# Side-chain mutations in a minibinder against antibiotic biosynthesis monooxygenase

The target is an antibiotic biosynthesis monooxygenase from Eubacteriales: MKHLLILVTYKLKSGMRDAFLKTMSESGILEEVLKEDGIVRYHYYLDESNPDIILLVEEWLTAEHQKKHLETPHMARFQPIKAKYILETIVEKSEI

The starting design is a 63-residue minibinder: MTLKEQLLIELKAANGDNNKASRVFMKYADKLLARNGGDENDPDFQKEFYEIFKVYAAEGYAF

Co-folded model of the target and the binder:
Amino acid sequence: MKHLLILVTYKLKSGMRDAFLKTMSESGILEEVLKEDGIVRYHYYLDESNPDIILLVEEWLTAEHQKKHLETPHMARFQPIKAKYILETIVEKSEI
Amino acid sequence: MTLKEQLLIELKAANGDNNKASRVFMKYADKLLARNGGDENDPDFQKEFYEIFKVYAAEGYAF
């Protein structure tokens, strides 16, 4: 069965990458995501050449698992953090 | 019209634009915070915040 792969590009406010990563680390949100049913991968990758770009790679067993992920309390906690640090979010979905 | 109903109308008008939808959501979250005296730790605020978040997430914007 094919998994759902999601690539999320976050464009950060200029100079805010270290603060964003520190806030996310302290929040425990990524630890909560890794406990979710159907999670395969969920990891931030830092763009080597552009410090304002972060790529999030998500992989889920099914689209339904990912839909439930978006509705979790820890994703609710993420929204004010996102608003503080992120200017643009681009989402690309594939089956693998 | 309730706050959740107003939010949903504006989210539909965002027409898939994640950046616009995020700004709309935070506008309504800020209205809710002001109605609860500005205390982010108030349990009633946190409950109501999660209620409007579920509308936002159901529209697919919570990435």

The site combines a largely helical stretch of the target, from Gln66 to Ala83, with strand residues including Ile6, Thr89 and Val91. The binder meets it with its second and third helices and its C-terminal loop. All structures and effects on binding described here come from computation, not experiment. Each round mutates the parent, meaning the best design so far.

## Round 1: Tyr56→Met and Ala62→Ile

Together, Tyr56→Met and Ala62→Ile leave a far weaker predicted binder. In the parent, Tyr56 rests on target Gln79, while Ala62 touches target Leu70 and hydrogen-bonds through its backbone to Gln79. The variant cannot be placed reliably on the target, so contacts cannot show which mutation is responsible.

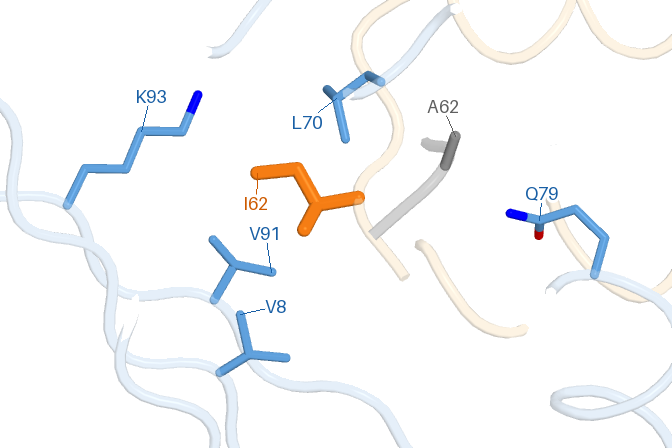
Ala62→Ile overlaid on the parent's pose, with the old side chain gray, the new one orange, and target residues including Leu70, Gln79 and Val91 blue. The close-ups each come from a single predicted structure, whose polar contacts are dashed; the text follows the consensus of the predictions, so the two can differ.

## Round 2: Phe49→Tyr

The predicted affinity of the Phe49→Tyr variant comes out ahead of the parent's. On binder helix 3, Phe49 lies against target Ala76 and Pro80. Tyrosine gives up Pro80 but stays on Ala76 and hydrogen-bonds to its backbone, suggesting that the added hydroxyl anchors the ring. Tyr49 is carried forward.

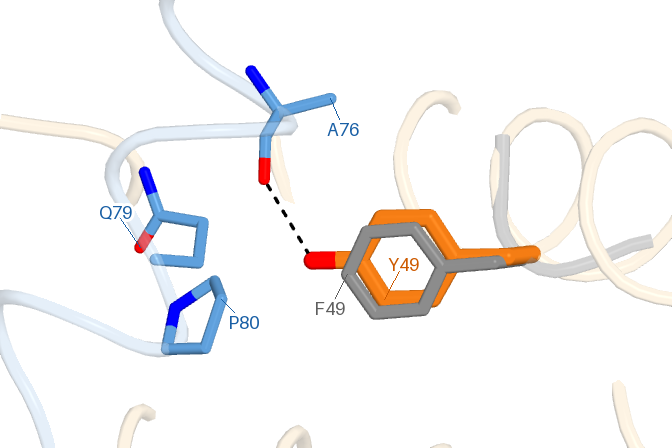
Phe49→Tyr beside target Ala76, Gln79 and Pro80.

## Round 3: Phe53→Tyr and Tyr56→Phe

When introduced together, Phe53→Tyr and Tyr56→Phe impair modelled binding. Binder Tyr53 keeps the old ring's contacts and adds a hydrogen bond to the backbone of target Leu70, while Phe56 still meets target Gln79. Elsewhere, binder Asn18 loses target Lys82 and Thr89. That loss may outweigh the gain, but neither mutation can be blamed alone.

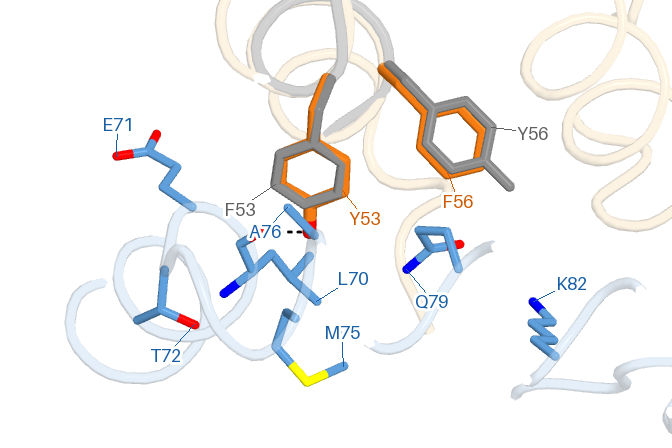
Phe53→Tyr and Tyr56→Phe with target residues including Leu70, Met75, Gln79 and Lys82.

## Round 4: Tyr49→Leu

Tyr49→Leu is predicted to strongly disfavor complex formation. Leucine loses both the packing and the hydrogen bond at target Ala76, and a new contact between binder Phe53 and target Leu70 does not compensate. The side chain has no hydroxyl and is probably too short to span the gap.

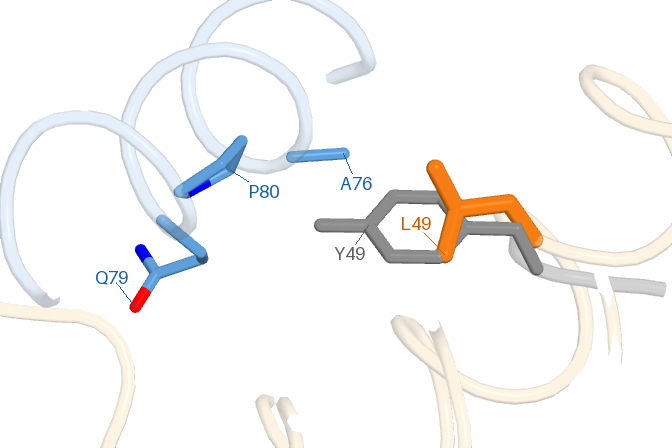
Tyr49→Leu with target Ala76, Gln79 and Pro80.

## Round 5: Tyr49→Glu and Ala62→Ile

Tyr49→Glu with Ala62→Ile yields a much weaker binder in the computation. No dependable bound arrangement emerges, so the fate of the parent's contacts with target Ala76, Leu70 and Gln79 is unknown. Ile62 also features in round 1, which may indicate limited room in the loop, although both cases involve another mutation.

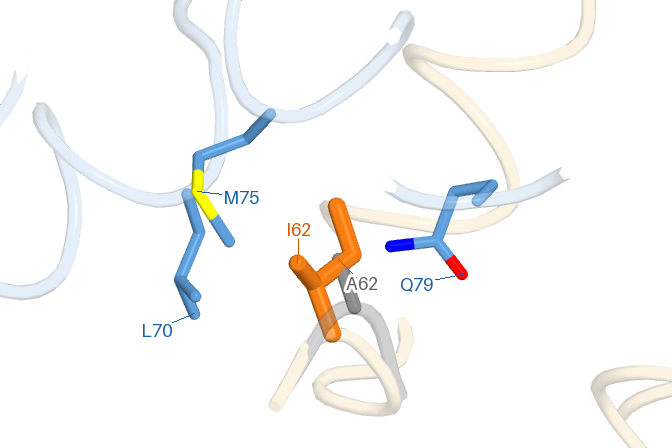
Ala62→Ile with target Leu70, Met75 and Gln79.

## Round 6: Tyr49→Ile

Set against the parent, Tyr49→Ile falls far behind in predicted affinity. Isoleucine loses the hold on target Ala76 and finds no lasting partner, although binder Phe63 picks up target Val8. As with leucine, hydrophobicity seems a poor substitute for the reach and hydroxyl of tyrosine.

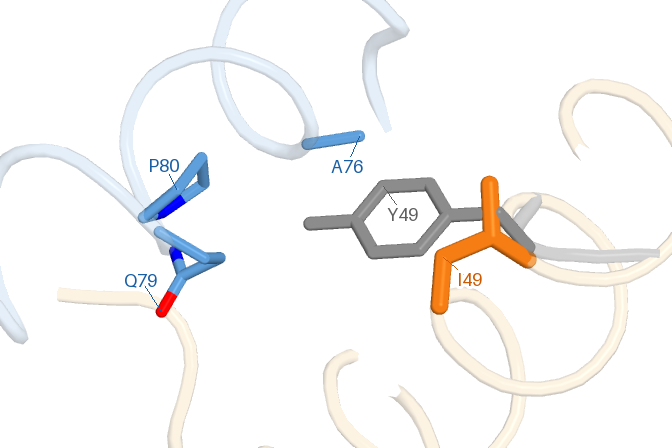
Tyr49→Ile with target Ala76, Gln79 and Pro80.

## Round 7: Phe63→Gln

In this binder, Phe63→Gln impairs predicted binding. The terminal phenylalanine lies among target Ile6, Gln66, Leu70, Val91 and Lys93. Glutamine retains only Leu70 and Val91 from that group, though its backbone still hydrogen-bonds to target Lys82. A flexible amide probably covers this largely nonpolar patch less well than a ring.

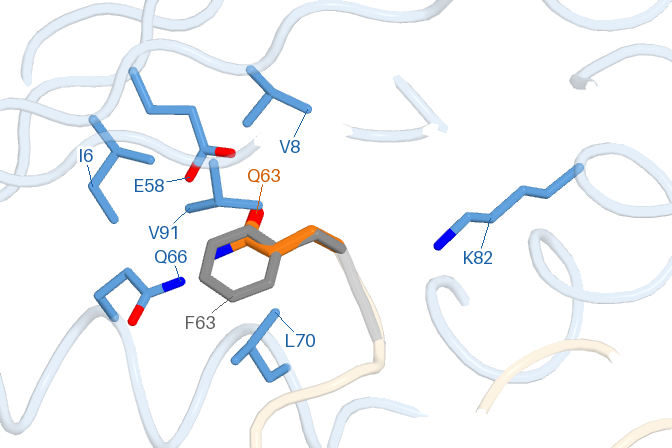
Phe63→Gln among target residues including Ile6, Gln66, Leu70 and Val91.

## Round 8: Asn18→Leu

Asn18→Leu is expected to favor complex formation. On binder helix 2, asparagine hydrogen-bonds to target Lys82 and touches Thr89, whereas leucine settles against target Val91. Nonpolar packing on the strand may be worth more than a polar bond that competes with water. Leu18 joins Tyr49 in the parent.

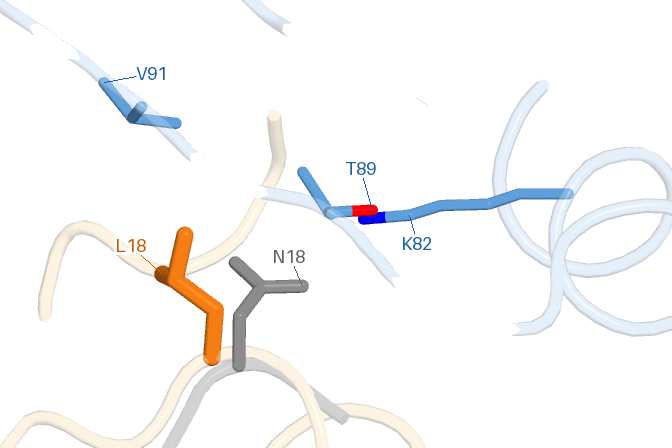
Asn18→Leu with target Lys82, Thr89 and Val91.

## Round 9: Ser22→Ala and Phe63→His

Ser22→Ala with Phe63→His leaves a binder predicted to be about as good as the parent. Binder position 22 has no persistent contact in either form. His63 keeps target Leu70, Val91 and the backbone bond to Lys82, but loses Ile6 and Gln66. Glutamine keeps the same partners in round 7, so contacts do not explain the different outcome; the flat ring or Ala22 may contribute. Neither mutation is retained.

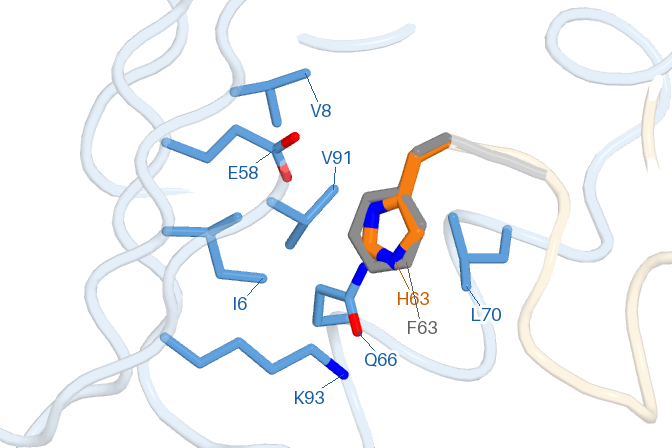
Phe63→His among target residues including Ile6, Gln66, Leu70 and Val91.

## Round 10: Phe53→His

The computed affinity of the Phe53→His variant comes out roughly even with the parent's. Histidine preserves the packing against target Glu71, Met75, Ala76 and Gln79, suggesting that a smaller, more polar ring fits this mixed surface. Binder Met26 gains target Gln79 and binder Ala57 gains target Leu70, without evident benefit. The parent keeps Phe53.

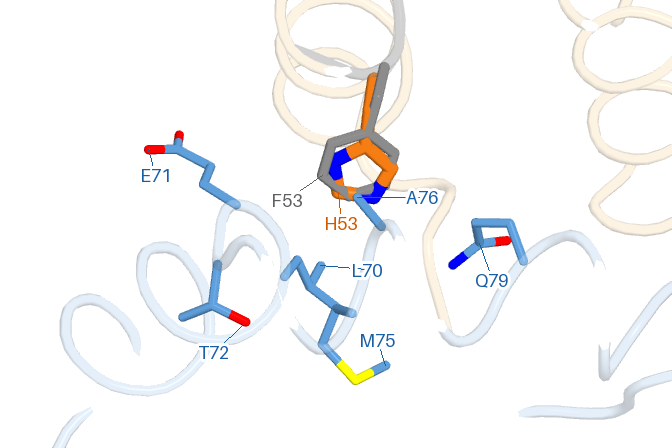
Phe53→His with target residues including Glu71, Met75, Ala76 and Gln79.

## Round 11: Phe53→Asn and Ala58→Asn

Introducing Phe53→Asn and Ala58→Asn weakens modelled binding. Of the ring's partners, Asn53 keeps only target Ala76. Binder position 58, which formerly grazed target Glu71, now hydrogen-bonds to target Lys67. The lost packing plausibly costs more than that bond returns, though the effects are not separated.

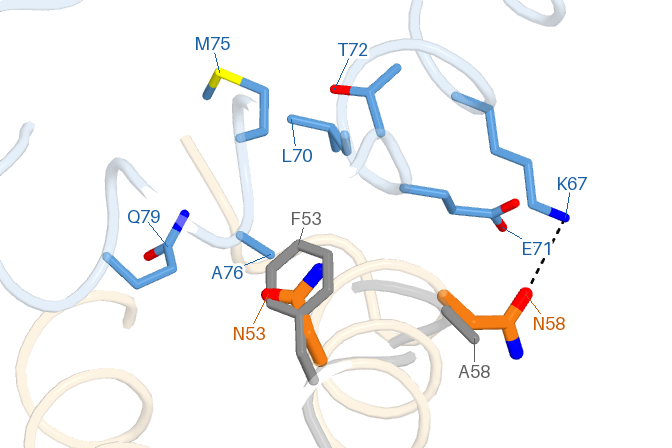
Phe53→Asn and Ala58→Asn with target residues including Lys67, Glu71 and Ala76.

## Round 12: Asn19→Lys and Gly60→Leu

Asn19→Lys with Gly60→Leu is predicted to disfavor the complex heavily. Binder Asn19 lies against target Glu88 and hydrogen-bonds to the backbone of Thr89, while lysine merely brushes target Leu87. Leu60, like the glycine, hardly reaches the target, and binder Phe63 loses target Gln66. A short amide may suit the strand backbone, but replacing a loop glycine could also impose strain.

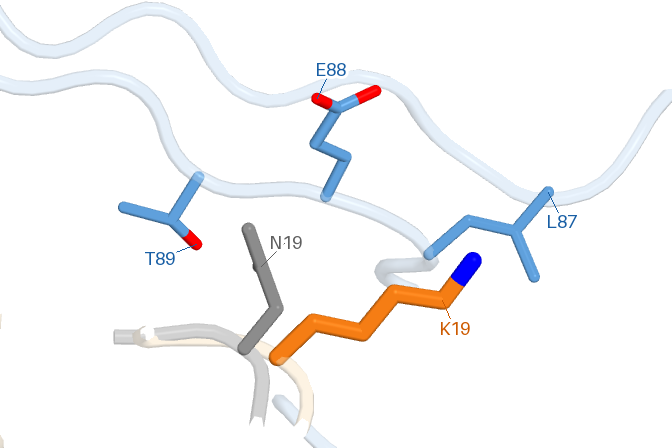
Asn19→Lys with target Leu87, Glu88 and Thr89.

## Round 13: Phe25→Ile

Phe25→Ile makes the design a weaker predicted binder. The ring on binder helix 2 reaches target Gln79, whereas isoleucine, presumably too short, makes no stable contact. New contacts from binder Leu18 and Met26 to target Thr89 and Gln79, respectively, do not make up the difference.

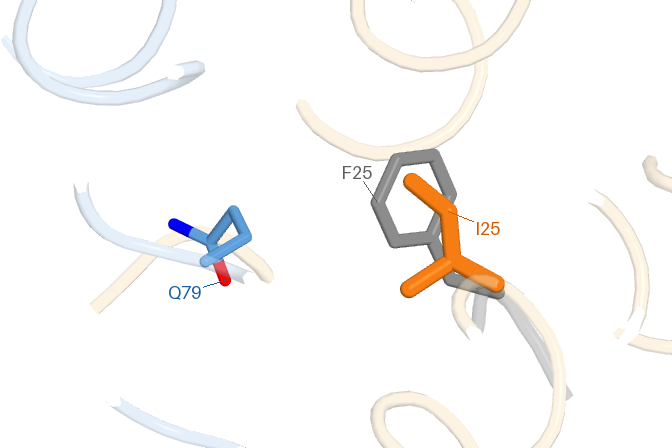
Phe25→Ile with target Gln79.

## Round 14: Phe53→Asp

In predicted affinity, Phe53→Asp comes out far behind the parent. The binder shifts on the site, and aspartate forms a salt bridge with target Lys82 in place of the ring's packing on Glu71, Met75, Ala76 and Gln79. The charge pair apparently cannot replace that broad contact.

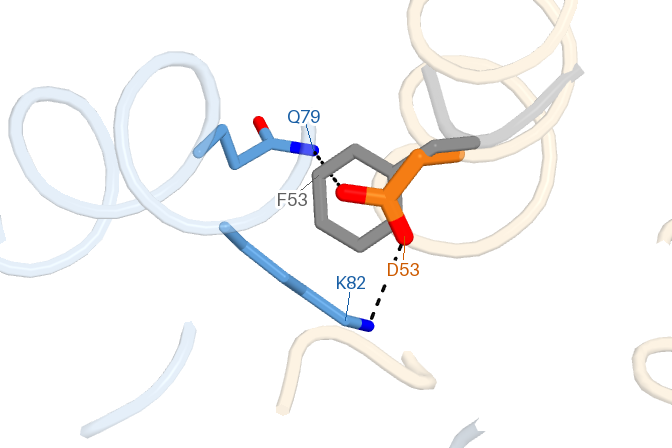
Phe53→Asp with target Gln79 and Lys82, the parent overlaid on the variant's pose.

## Round 15: Asn15→Lys and Gln46→Pro

Placed in the parent, Asn15→Lys and Gln46→Pro impair computed binding. Neither binder position engages the target steadily before or after, so contacts offer no explanation. Proline lacks a backbone amide hydrogen and might disturb helix 3, but this is conjecture.

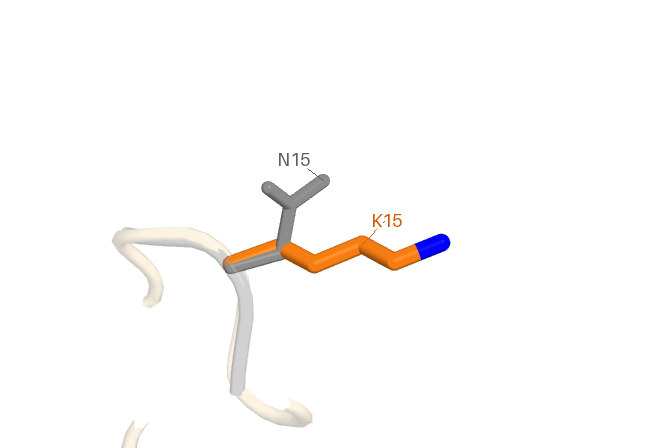
Asn15→Lys, with no target residue near enough to be drawn.

## Round 16: Tyr56→Gln

Tyr56→Gln is expected to disfavor complex formation sharply. Glutamine loses the contact with target Gln79, although binder Phe53 gains target Leu70. A rigid aromatic face probably offers the target's amide a better resting surface than a mobile polar chain does.

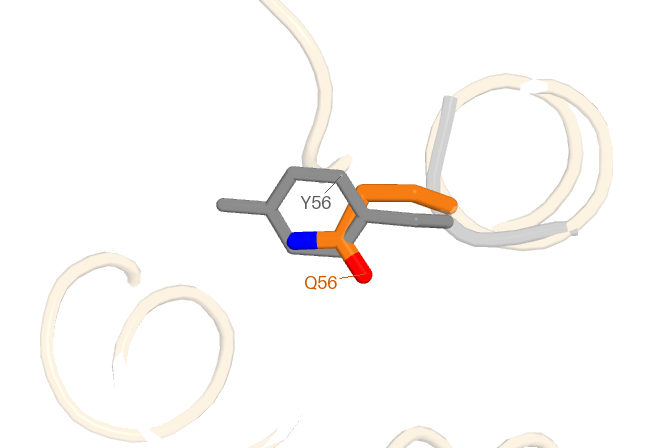
Tyr56→Gln, with the parent overlaid on the variant's pose and no target residue near enough to be drawn.

## Round 17: Asn36→Tyr and Phe53→His

Asn36→Tyr and Phe53→His together leave a stronger predicted binder, and both are kept. His53 gives up target Glu71, retains Met75, Ala76 and Gln79, and hydrogen-bonds to the backbone of Leu70. Binder Met26, Tyr50 and Ala57 gain target Gln79, Thr72 and Leu70, respectively. Because His53 alone is about neutral in the same parent, the gain appears to need Tyr36, by itself or in combination. Position 36 has no lasting target contact in either form, so how it acts is unexplained.

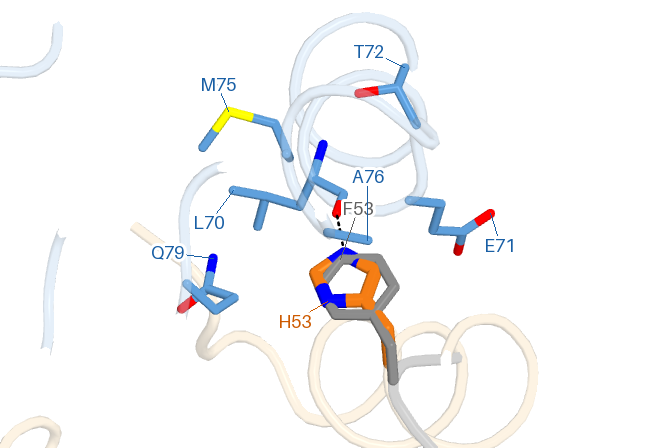
Phe53→His with target residues including Leu70, Met75, Ala76 and Gln79.

## The design with Asn18→Leu, Asn36→Tyr, Phe49→Tyr and Phe53→His

The best design of the series has a confidently modelled interface and is predicted to bind far better than the start: MTLKEQLLIELKAANGDLNKASRVFMKYADKLLARYGGDENDPDFQKEYYEIHKVYAAEGYAF

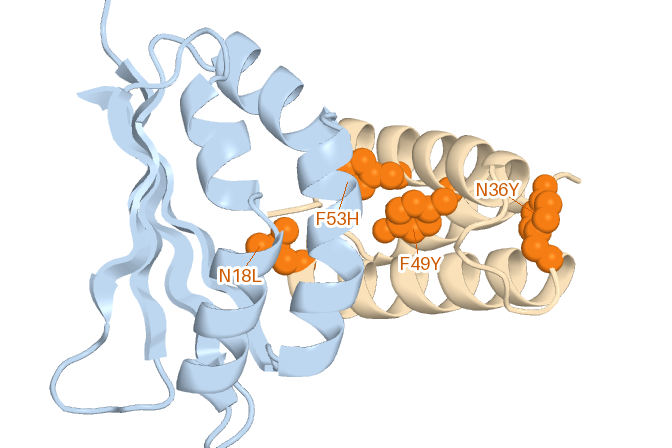
The whole complex, with the target pale blue, the binder pale orange, and side chains that differ from the start as orange spheres.

## What the target asks of a binder

Against the target's helical stretch, the predictions favor aromatic binder residues: tyrosine at 49 to reach the backbone of target Ala76, phenylalanine or histidine at 53, and rings at 25 and 56 against target Gln79. Histidine at 53 comes out ahead only alongside Tyr36. Toward the strands, they favor binder Leu18 on target Val91, binder Asn19 at the backbone of target Thr89, and a ring at 63 spanning target Leu70 and Val91.

The predictions argue against branched aliphatic residues at binder positions 25 and 49, glutamine at 56 or 63, and aspartate at 53. Lys19, Pro46, Asn53, Leu60 and Ile62 in the binder are also suspect, though seen only in paired mutations. Added polar bonds appear most useful when the ring packing around them is preserved.